# Nanobody variants against a 4Fe-4S Mo/W bis-MGD-type domain-containing protein

The target was a 4Fe-4S Mo/W bis-MGD-type domain-containing protein from Bacillota.

Target sequence, possibly a single domain of the protein: MMEKELICVNCPVGCRLTAVIEDGRVISVEGNRCPRGKAYAETECIRPMRILTTTVRITGGIHRVLPVITTAEIPLDRMADAMKLIRTVTVKAPVAAGEVIIRNLLDTGVDLAASRSMDAV

Starting nanobody, numbered sequentially along the chain: QVQLQESGGGLVQPGGSLRLSCAASGFTISEYGISWVRQAPGEGREWVSTIASGDGDPYYADSVKGRFTIARDNVKNTLYLLMDSLKSDDTAVYYCARVAVRKDGRQYWGQGTQVTVSS

Co-folded model of the target and the binder:
Amino acid sequence: MMEKELICVNCPVGCRLTAVIEDGRVISVEGNRCPRGKAYAETECIRPMRILTTTVRITGGIHRVLPVITTAEIPLDRMADAMKLIRTVTVKAPVAAGEVIIRNLLDTGVDLAASRSMDAV
Amino acid sequence: QVQLQESGGGLVQPGGSLRLSCAASGFTISEYGISWVRQAPGEGREWVSTIASGDGDPYYADSVKGRFTIARDNVKNTLYLLMDSLKSDDTAVYYCARVAVRKDGRQYWGQGTQVTVSS
């Protein structure tokens, strides 16, 4: 059993919410002043979303790895699989910052892009 | 033209085994990361396994690790998924997909093959 506190972002009131989570389910929400606050806590606690930052293997540059970042948040529960998939990819320098490295990562609709450039050597 | 064609699906009992095949044409399978992805009824697509380009290091989702084996036959240009100890949760349409890398990386999918695990 776990408690999480969050601030509802669905209206100007900004209710402080307490959600009780068990077995990956929200079993109660307190502090909401409207149904939207309860719904918000249930979504955020069950399927949290995060930006992924990591490295991808690169050849032909000064370093052997290139920093990468997702172009939007992806589900937190997909992070481990995303890391494994990214390890299967090698790219060749040069790479421009912002260049898409993997399209539609794990069928999330979100791309993985270079967060730094690397010149070829 | 890049094409991927899955086969080998079927109905099996829990604890059973099945071998899926993905025949590739229009590209050399060892030059790309190739994945197995599955979709159960009413759910989003779930990544299952990927074999890396080149040396062929395999990667697996935690839900299938130890039960499934991804393999590649470079002579036949064919990817396999050997599935053992099947559970009802493995019921899904299984697709093979080429990992889409950089601006030239169009994502390619097969038509899917149905795997049903039911007593």
């Amino acid at each position: 059993m776990m408690e999480k506190e969050l601030i509802c972002v669905n209206c100007p009131v900004g209710c402080r919410l307490t959600a009780v989570i068990e077995d990956g389910r929200v079993i109660s929400v307190e502090g909401n002043r409207c149904p939207r606050g309860k719904a918000y806590a249930e979504t955020e606690c069950i399927r949290p979303m995060r930006i992924l930052t990591t490295t991808v293997r690169i050849t032909g540059g000064i370093h052997r790895v290139l920093p990468v970042i997702t172009t939007a948040e992806i589900p937190l529960d997909r992070m481990a699989d995303a890391m494994k998939l990214i390890r299967t990819v090698t790219v060749k320098a040069p790479v421009a910052a912002g260049e898409v490295i993997i399209r539609n990562l794990l069928d999330t609709g979100v791309d993985l892009a270079a967060s730094r450039s690397m010149d070829a050597v | 033209q890049v094409q991927l064609q899955e086969s080998g699906g079927g109905l099996v009992q829990p604890g059973g085994s099945l071998r899926l095949s993905c025949a590739a044409s229009g590209f050399t399978i060892s030059e790309y990361g190739i994945s197995w992805v599955r979709q159960a009824p009413g759910e989003g697509r779930e990544w299952v396994s990927t074999i890396a380009s080149g040396d062929g290091d395999p990667y697996y989702a935690d839900s299938v690790k130890g039960r499934f084996t991804i393999a590649r036959d470079n002579v036949k240009n064919t990817l396999y998924l050997l599935m053992d100890s099947l559970k009802s949760d493995d019921t899904a349409v299984y697709y093979c997909a080429r990992v889409a890398v950089r601006k030239d990386g169009r994502q390619y999918w097969g038509q899917g093959t149905q795997v049903t695990v039911s007593s």

All structures and binding outcomes described here were predicted by computation, and none was measured in an assay.

## Round 1: A52T + V101L

A52T + V101L was predicted to weaken binding relative to the starting design. Originally, binder Ala52 in CDR2 rested against target Thr88, and Val101 in CDR3 against target Val89. Both mutations added bulk, which may have crowded these contacts, but the variant could not be placed reliably on the target. The start remained the running best.

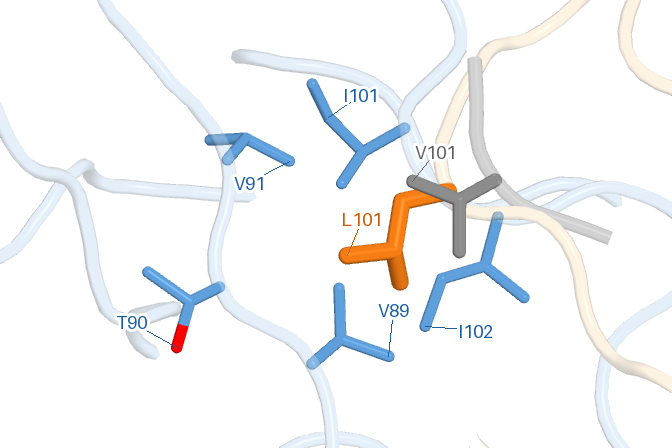
V101L near target Val89, Val91 and Ile102, with the variant laid onto the earlier pose, the old side chain gray, the new one orange and target residues blue. The close-ups each come from a single predicted structure, whose polar contacts are dashed; the text follows the consensus of the predictions, so the two can differ.

## Round 2: K103R + G105L

The predicted effect of K103R + G105L, both in CDR3, was positive, and the pair entered the running best. Binder Lys103 and Gly105 had only grazed target Arg103. The new arginine found no lasting partner, whereas Leu105 lay against target Val100 and Arg103, plausibly burying nonpolar surface. Nearby, binder Arg102 traded its contact with target Val91 for packing against Val95, Glu99 and Ile101. This round alone could not apportion the gain.

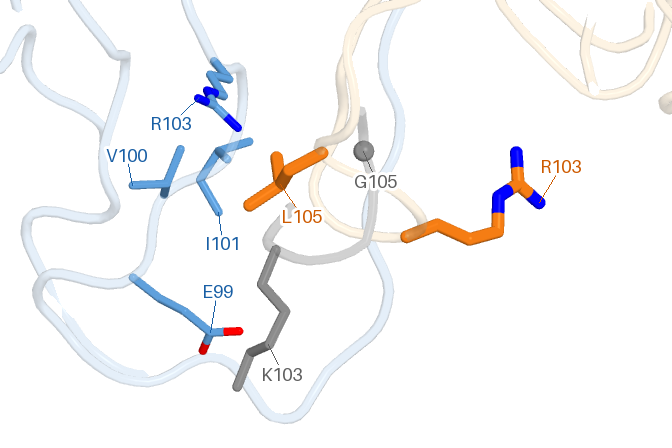
K103R + G105L beside target Glu99, Val100, Ile101 and Arg103.

## Round 3: Y59L + V101Y

Y59L + V101Y was far inferior by the score and was dropped. Binder Tyr59 in CDR2 had covered Lys84, Arg87 and Thr88 on a target helix, while Val101 met target Val89. No dependable pose emerged. Losing a broad ring at one site, forcing one into the other, or both could have been responsible.

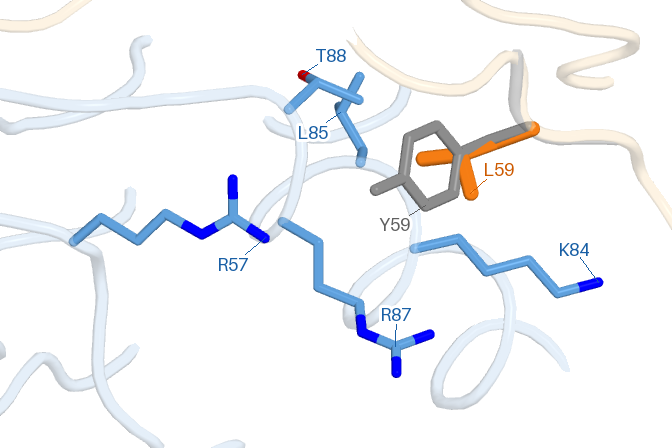
Y59L near target Lys84, Arg87 and Thr88, with the variant laid onto the earlier pose.

## Round 4: L105D + Q107L

L105D + Q107L was predicted to impair binding severely, so neither mutation was kept. Aspartate put a charge where binder Leu105 had touched the nonpolar target Val100. Leucine removed the amide of Gln107, a CDR3 residue that had hydrogen-bonded to target Asn104. Either mismatch could have mattered, although the variant's placement was too uncertain to tell.

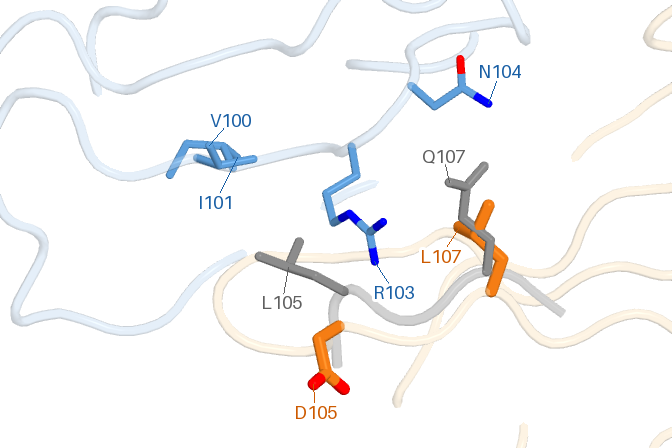
L105D + Q107L with target Val100, Arg103 and Asn104.

## Round 5: L105M

The predicted effect of L105M was negative, and leucine stayed. Methionine is also hydrophobic, but it is unbranched and more flexible, so it may have fitted less snugly against target Val100 and Arg103. Without a trustworthy model of the complex, that explanation remained tentative.

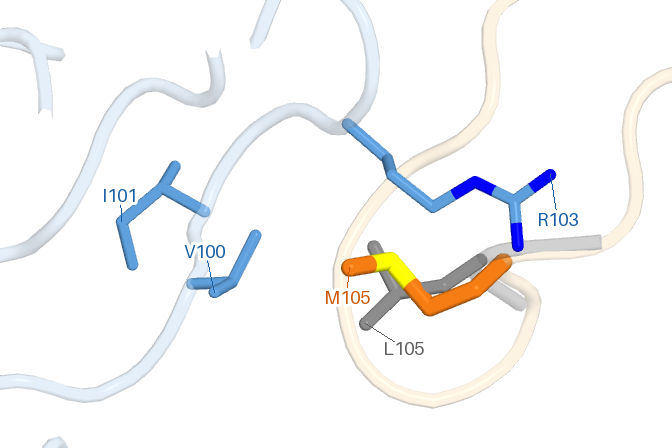
L105M next to target Val100, Ile101 and Arg103.

## Round 6: G54I + L105A

By the score, G54I + L105A was inferior to the running best and was set aside. In CDR2, Ile54 reached target Thr90, where glycine had made no steady contact. Ala105 formed a backbone hydrogen bond with target Arg103 but lost leucine's packing. Binder Arg102 also returned to target Val91, giving up its packing against Val95, Glu99 and Ile101. The CDR3 losses may have outweighed anything the isoleucine added.

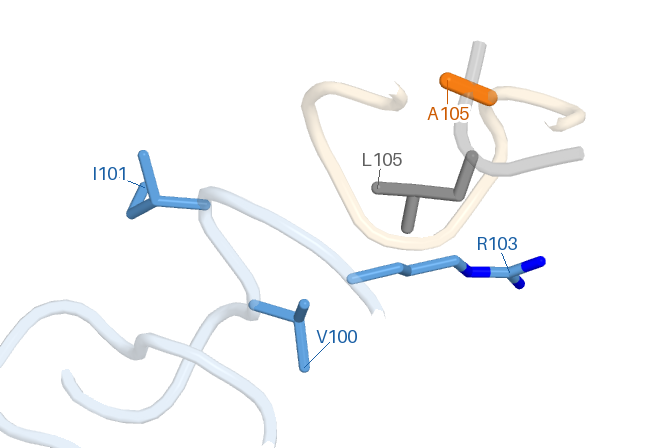
L105A alongside target Val100, Ile101 and Arg103.

## Round 7: R103K + Q107E

R103K + Q107E was predicted to strengthen binding and became the running best. Binder position 103 returned to lysine, still without a steady partner. Glu107 preserved glutamine's hydrogen bond and packing with target Asn104. A carboxylate can be a stronger hydrogen-bond acceptor than an amide, but this one also sat near the like charge of target Asp107. The contacts did not clearly explain the gain, and neither mutation could be credited alone.

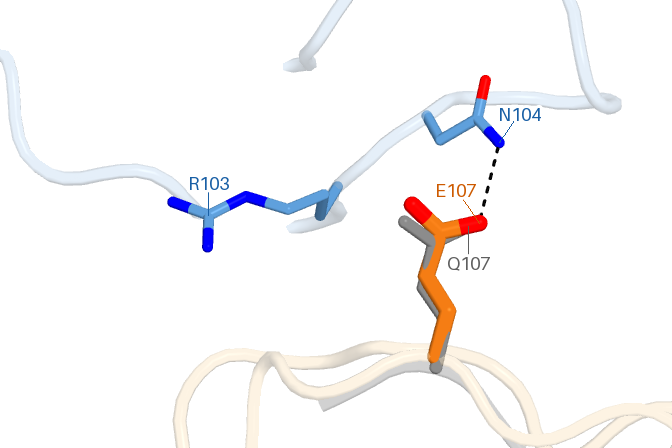
Q107E beside target Arg103 and Asn104.

## Round 8: R102K + L105S

R102K + L105S had a strongly negative predicted effect and was discarded. Binder Arg102 had formed a salt bridge with target Glu99 and hydrogen bonds to the backbone of target Lys92 and Pro94. Lysine kept the charge but lacked the branched guanidinium group that can serve several partners at once, while serine removed the hydrophobic bulk of Leu105. Both were plausible costs, though the variant's pose was unresolved.

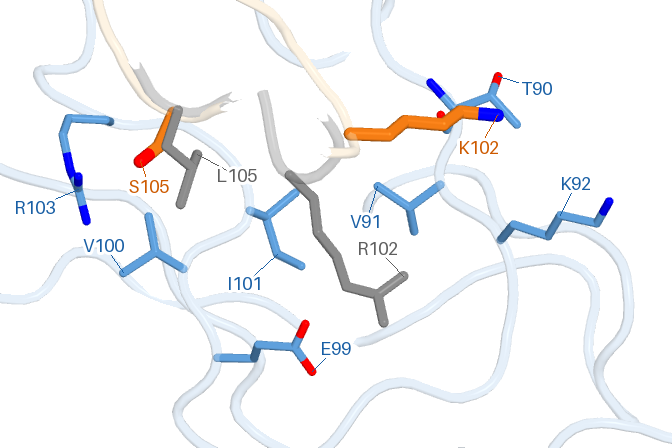
R102K + L105S near target Lys92, Glu99, Val100 and Arg103, with the variant laid onto the earlier pose.

## Round 9: P58A + L105G

P58A + L105G was predicted to weaken binding greatly, leaving the running best unchanged. Binder position 58 in CDR2 made no consistent target contact as either proline or alanine. Gly105 offered a backbone hydrogen bond to target Arg103 but no side chain to cover Val100, and binder Arg102 exchanged its packing against target Val95 and Ile101 for Val91. The contacts pointed toward position 105, although removing a proline could also have loosened CDR2.

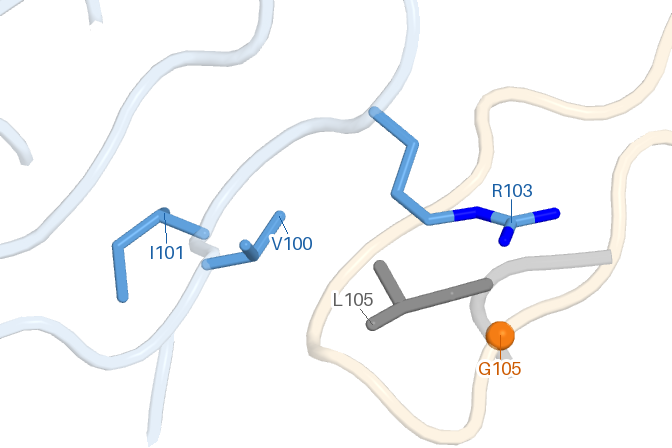
L105G with target Val100, Ile101 and Arg103.

## Round 10: L105G

On its own, L105G was far inferior by the score and was not adopted. Glycine merely brushed target Arg103, and binder Arg102 again lost its packing against target Val95 and Ile101 while gaining Val91. This single mutation isolated the value of Leu105, which appeared both to supply its own contacts and to help seat Arg102.

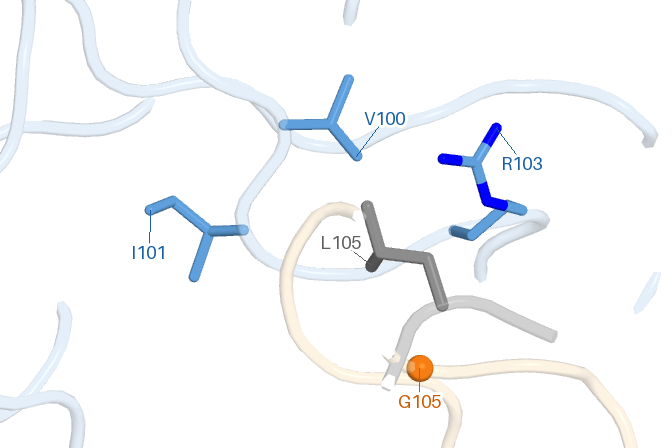
The single mutation L105G near target Val100, Ile101 and Arg103.

## Round 11: A100G + R102H

The CDR3 pair A100G + R102H was predicted to impair binding and was not carried forward. Both residues retained their main-chain hydrogen bonds, Gly100 with target Arg103 and His102 with target Ile101. Histidine replaced the salt bridge to target Glu99 with a hydrogen bond and no longer reached Lys92, Pro94 or Val95. The shorter reach, extra loop flexibility from glycine, or their combination might account for the decline.

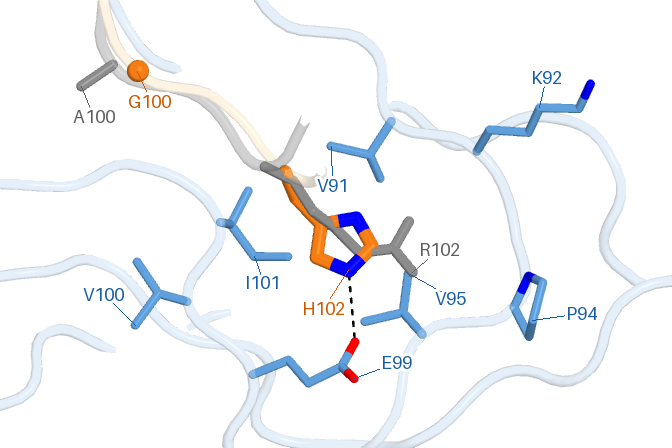
A100G + R102H with target Lys92, Pro94, Val95, Glu99 and Ile101.

## Round 12: L105I

For L105I the predicted effect was sharply negative, so Leu105 was retained. Isoleucine matches leucine in size and is similarly hydrophobic, but it branches closer to the backbone. That shape may have strained the loop or suited target Val100 and Arg103 poorly. No reliable pose was available to check either idea.

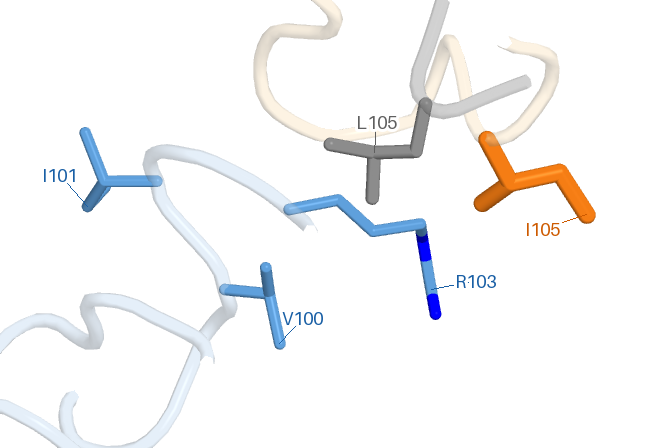
L105I beside target Val100, Ile101 and Arg103.

## Round 13: E107K

E107K was predicted to weaken binding substantially, and glutamate stayed. Charge alone might have suggested a benefit, since binder Glu107 lay near target Asp107. However, lysine's side chain cannot accept a hydrogen bond from target Asn104, and it might have been repelled by target Arg103. These were inferences, because the variant had no well-defined bound position.

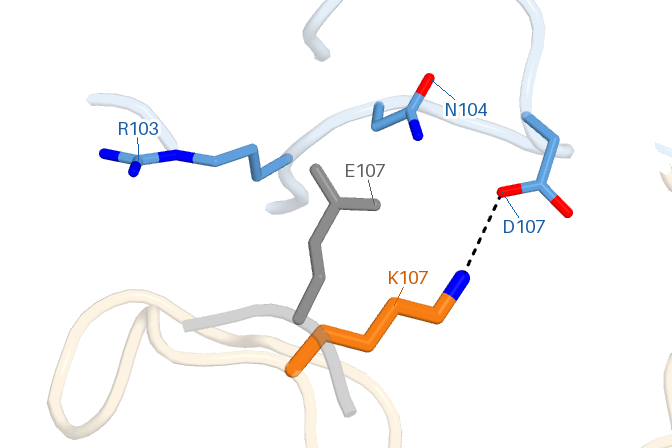
E107K among target Arg103, Asn104 and Asp107.

## Round 14: L105W + E107M

L105W + E107M came out far inferior by the score and was rejected. Tryptophan may have been too large for the spot leucine occupied on target Val100 and Arg103, and methionine was poorly equipped to replace glutamate's hydrogen bond with target Asn104. The complex could not be modelled with confidence, and the two effects could not be separated.

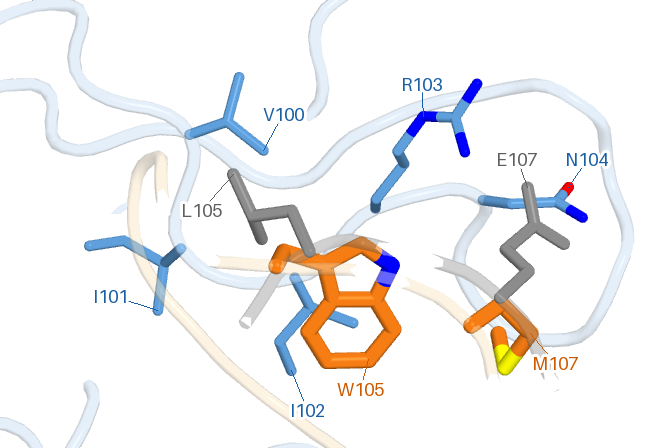
L105W + E107M near target Val100, Arg103 and Asn104.

## Round 15: G33P

G33P was predicted to improve binding greatly and joined the running best. Binder Gly33 in CDR1 had lacked a stable contact, whereas the proline ring nestled against target Thr88 and Val89, at the end of the helix. Binder Ser53 also gained a main-chain hydrogen bond with target Thr88, and Ala100 gained packing against target Arg103. Proline probably contributed both a compact nonpolar surface and a more restricted loop backbone.

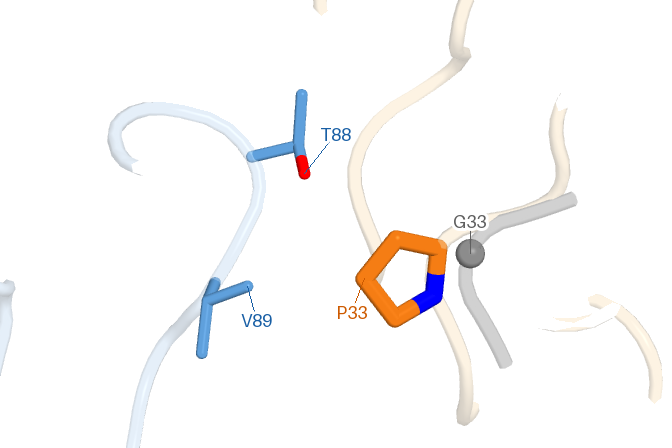
G33P next to target Thr88 and Val89.

## Round 16: A100D

The predicted effect of A100D was strongly negative, and alanine was kept. Binder Ala100 had sat against target Arg103 and paired with its backbone. Asp100 lost both interactions and only skimmed target Ile101 and Ile102. Binder Ser53 and Glu107 also lost their hydrogen bonds to target Thr88 and Asn104, respectively, and Arg102 left target Val95. Despite the arginine nearby, this close backbone pairing apparently could not accommodate a larger, acidic side chain.

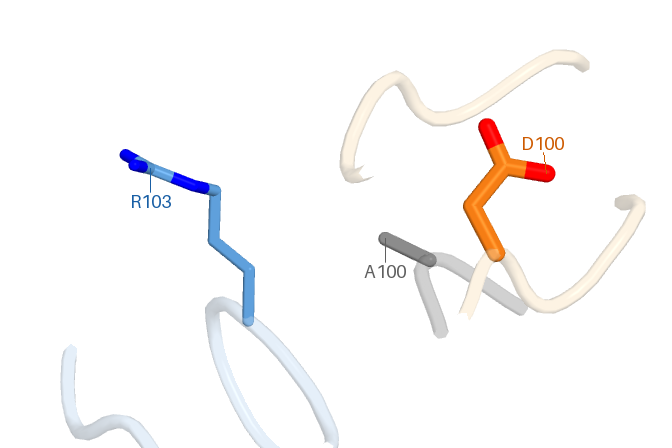
A100D beside target Arg103.

## Round 17: Y59L

Y59L alone was inferior by the score, so tyrosine remained. Leu59 touched target Asp81, Lys84 and Leu85 instead of Lys84, Arg87 and Thr88. Binder Pro33 moved from target Thr88 and Val89 to Leu85. In the framework, Trp47 exchanged target Lys84 for Arg78, and Val37 met target Asp107. These shifts suggested that the tyrosine ring helped hold the nanobody in register along the helix.

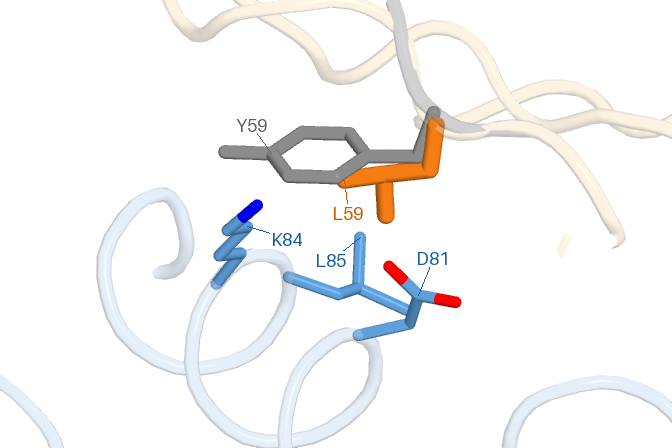
Y59L near target Asp81, Lys84 and Leu85, with the old binder laid onto the new pose.

## Round 18: R102H

R102H was predicted to leave binding about unchanged, and the running best kept arginine. His102 preserved the main-chain bond and packing with target Ile101 and hydrogen-bonded to target Glu99. The salt bridge and the contacts with target Lys92, Pro94 and Val95 disappeared, as did binder Ser53's bond to target Thr88. Those interactions thus seemed dispensable here. This hinted that A100G had caused the decline in round 11, although that variant also lacked Pro33.

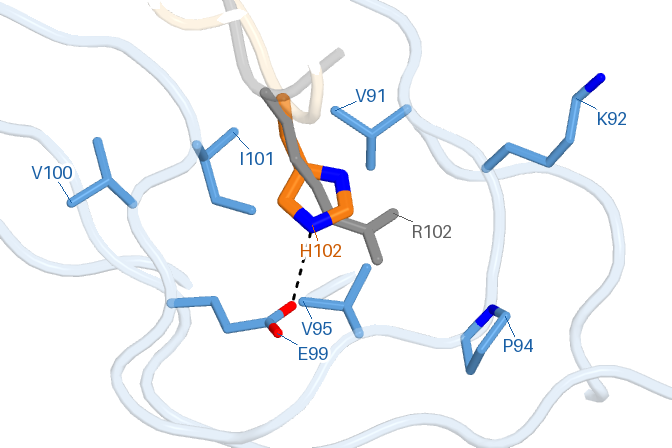
R102H with target Lys92, Pro94, Val95, Glu99 and Ile101.

## The final design: G33P + G105L + Q107E

The overall best was the design from round 15. It was far superior to the start by the score, and its interface was predicted with confidence.

Final sequence: QVQLQESGGGLVQPGGSLRLSCAASGFTISEYPISWVRQAPGEGREWVSTIASGDGDPYYADSVKGRFTIARDNVKNTLYLLMDSLKSDDTAVYYCARVAVRKDLREYWGQGTQVTVSS

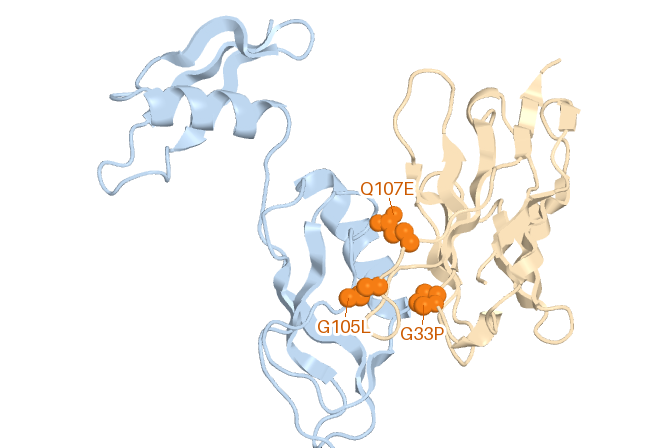
The whole final complex, with the target pale blue, the binder pale orange and the side chains that differ from the start as orange spheres.

## What this target wants from a binder

The predictions favored a CDR3 that paired its backbone with target Ile101 and Arg103. Binder position 100 suited a small alanine, and position 102 accepted arginine or, in the final background, histidine, both of which engaged target Glu99. Position 105 called specifically for leucine against target Val100 and Arg103, since methionine was inferior and isoleucine and glycine far inferior. At binder position 107, the favored designs offered a hydrogen-bond acceptor to target Asn104, with glutamate in the best.

Along the target helix, the predictions favored a compact, rigid proline at binder position 33 and an aromatic tyrosine at 59. Framework Arg45 and Asp62 formed salt bridges with target Asp107 and Lys84, respectively, and Trp47 added packing, but none of these was varied.

The predictions argued against aspartate at binder position 100, lysine at 107, leucine at 59 and replacing Leu105. Larger residues at 52 and 101 also fared poorly, though only in paired mutations. Overall, they favored preserving shape and backbone hydrogen bonds over adding a charge simply because an opposite one lay nearby.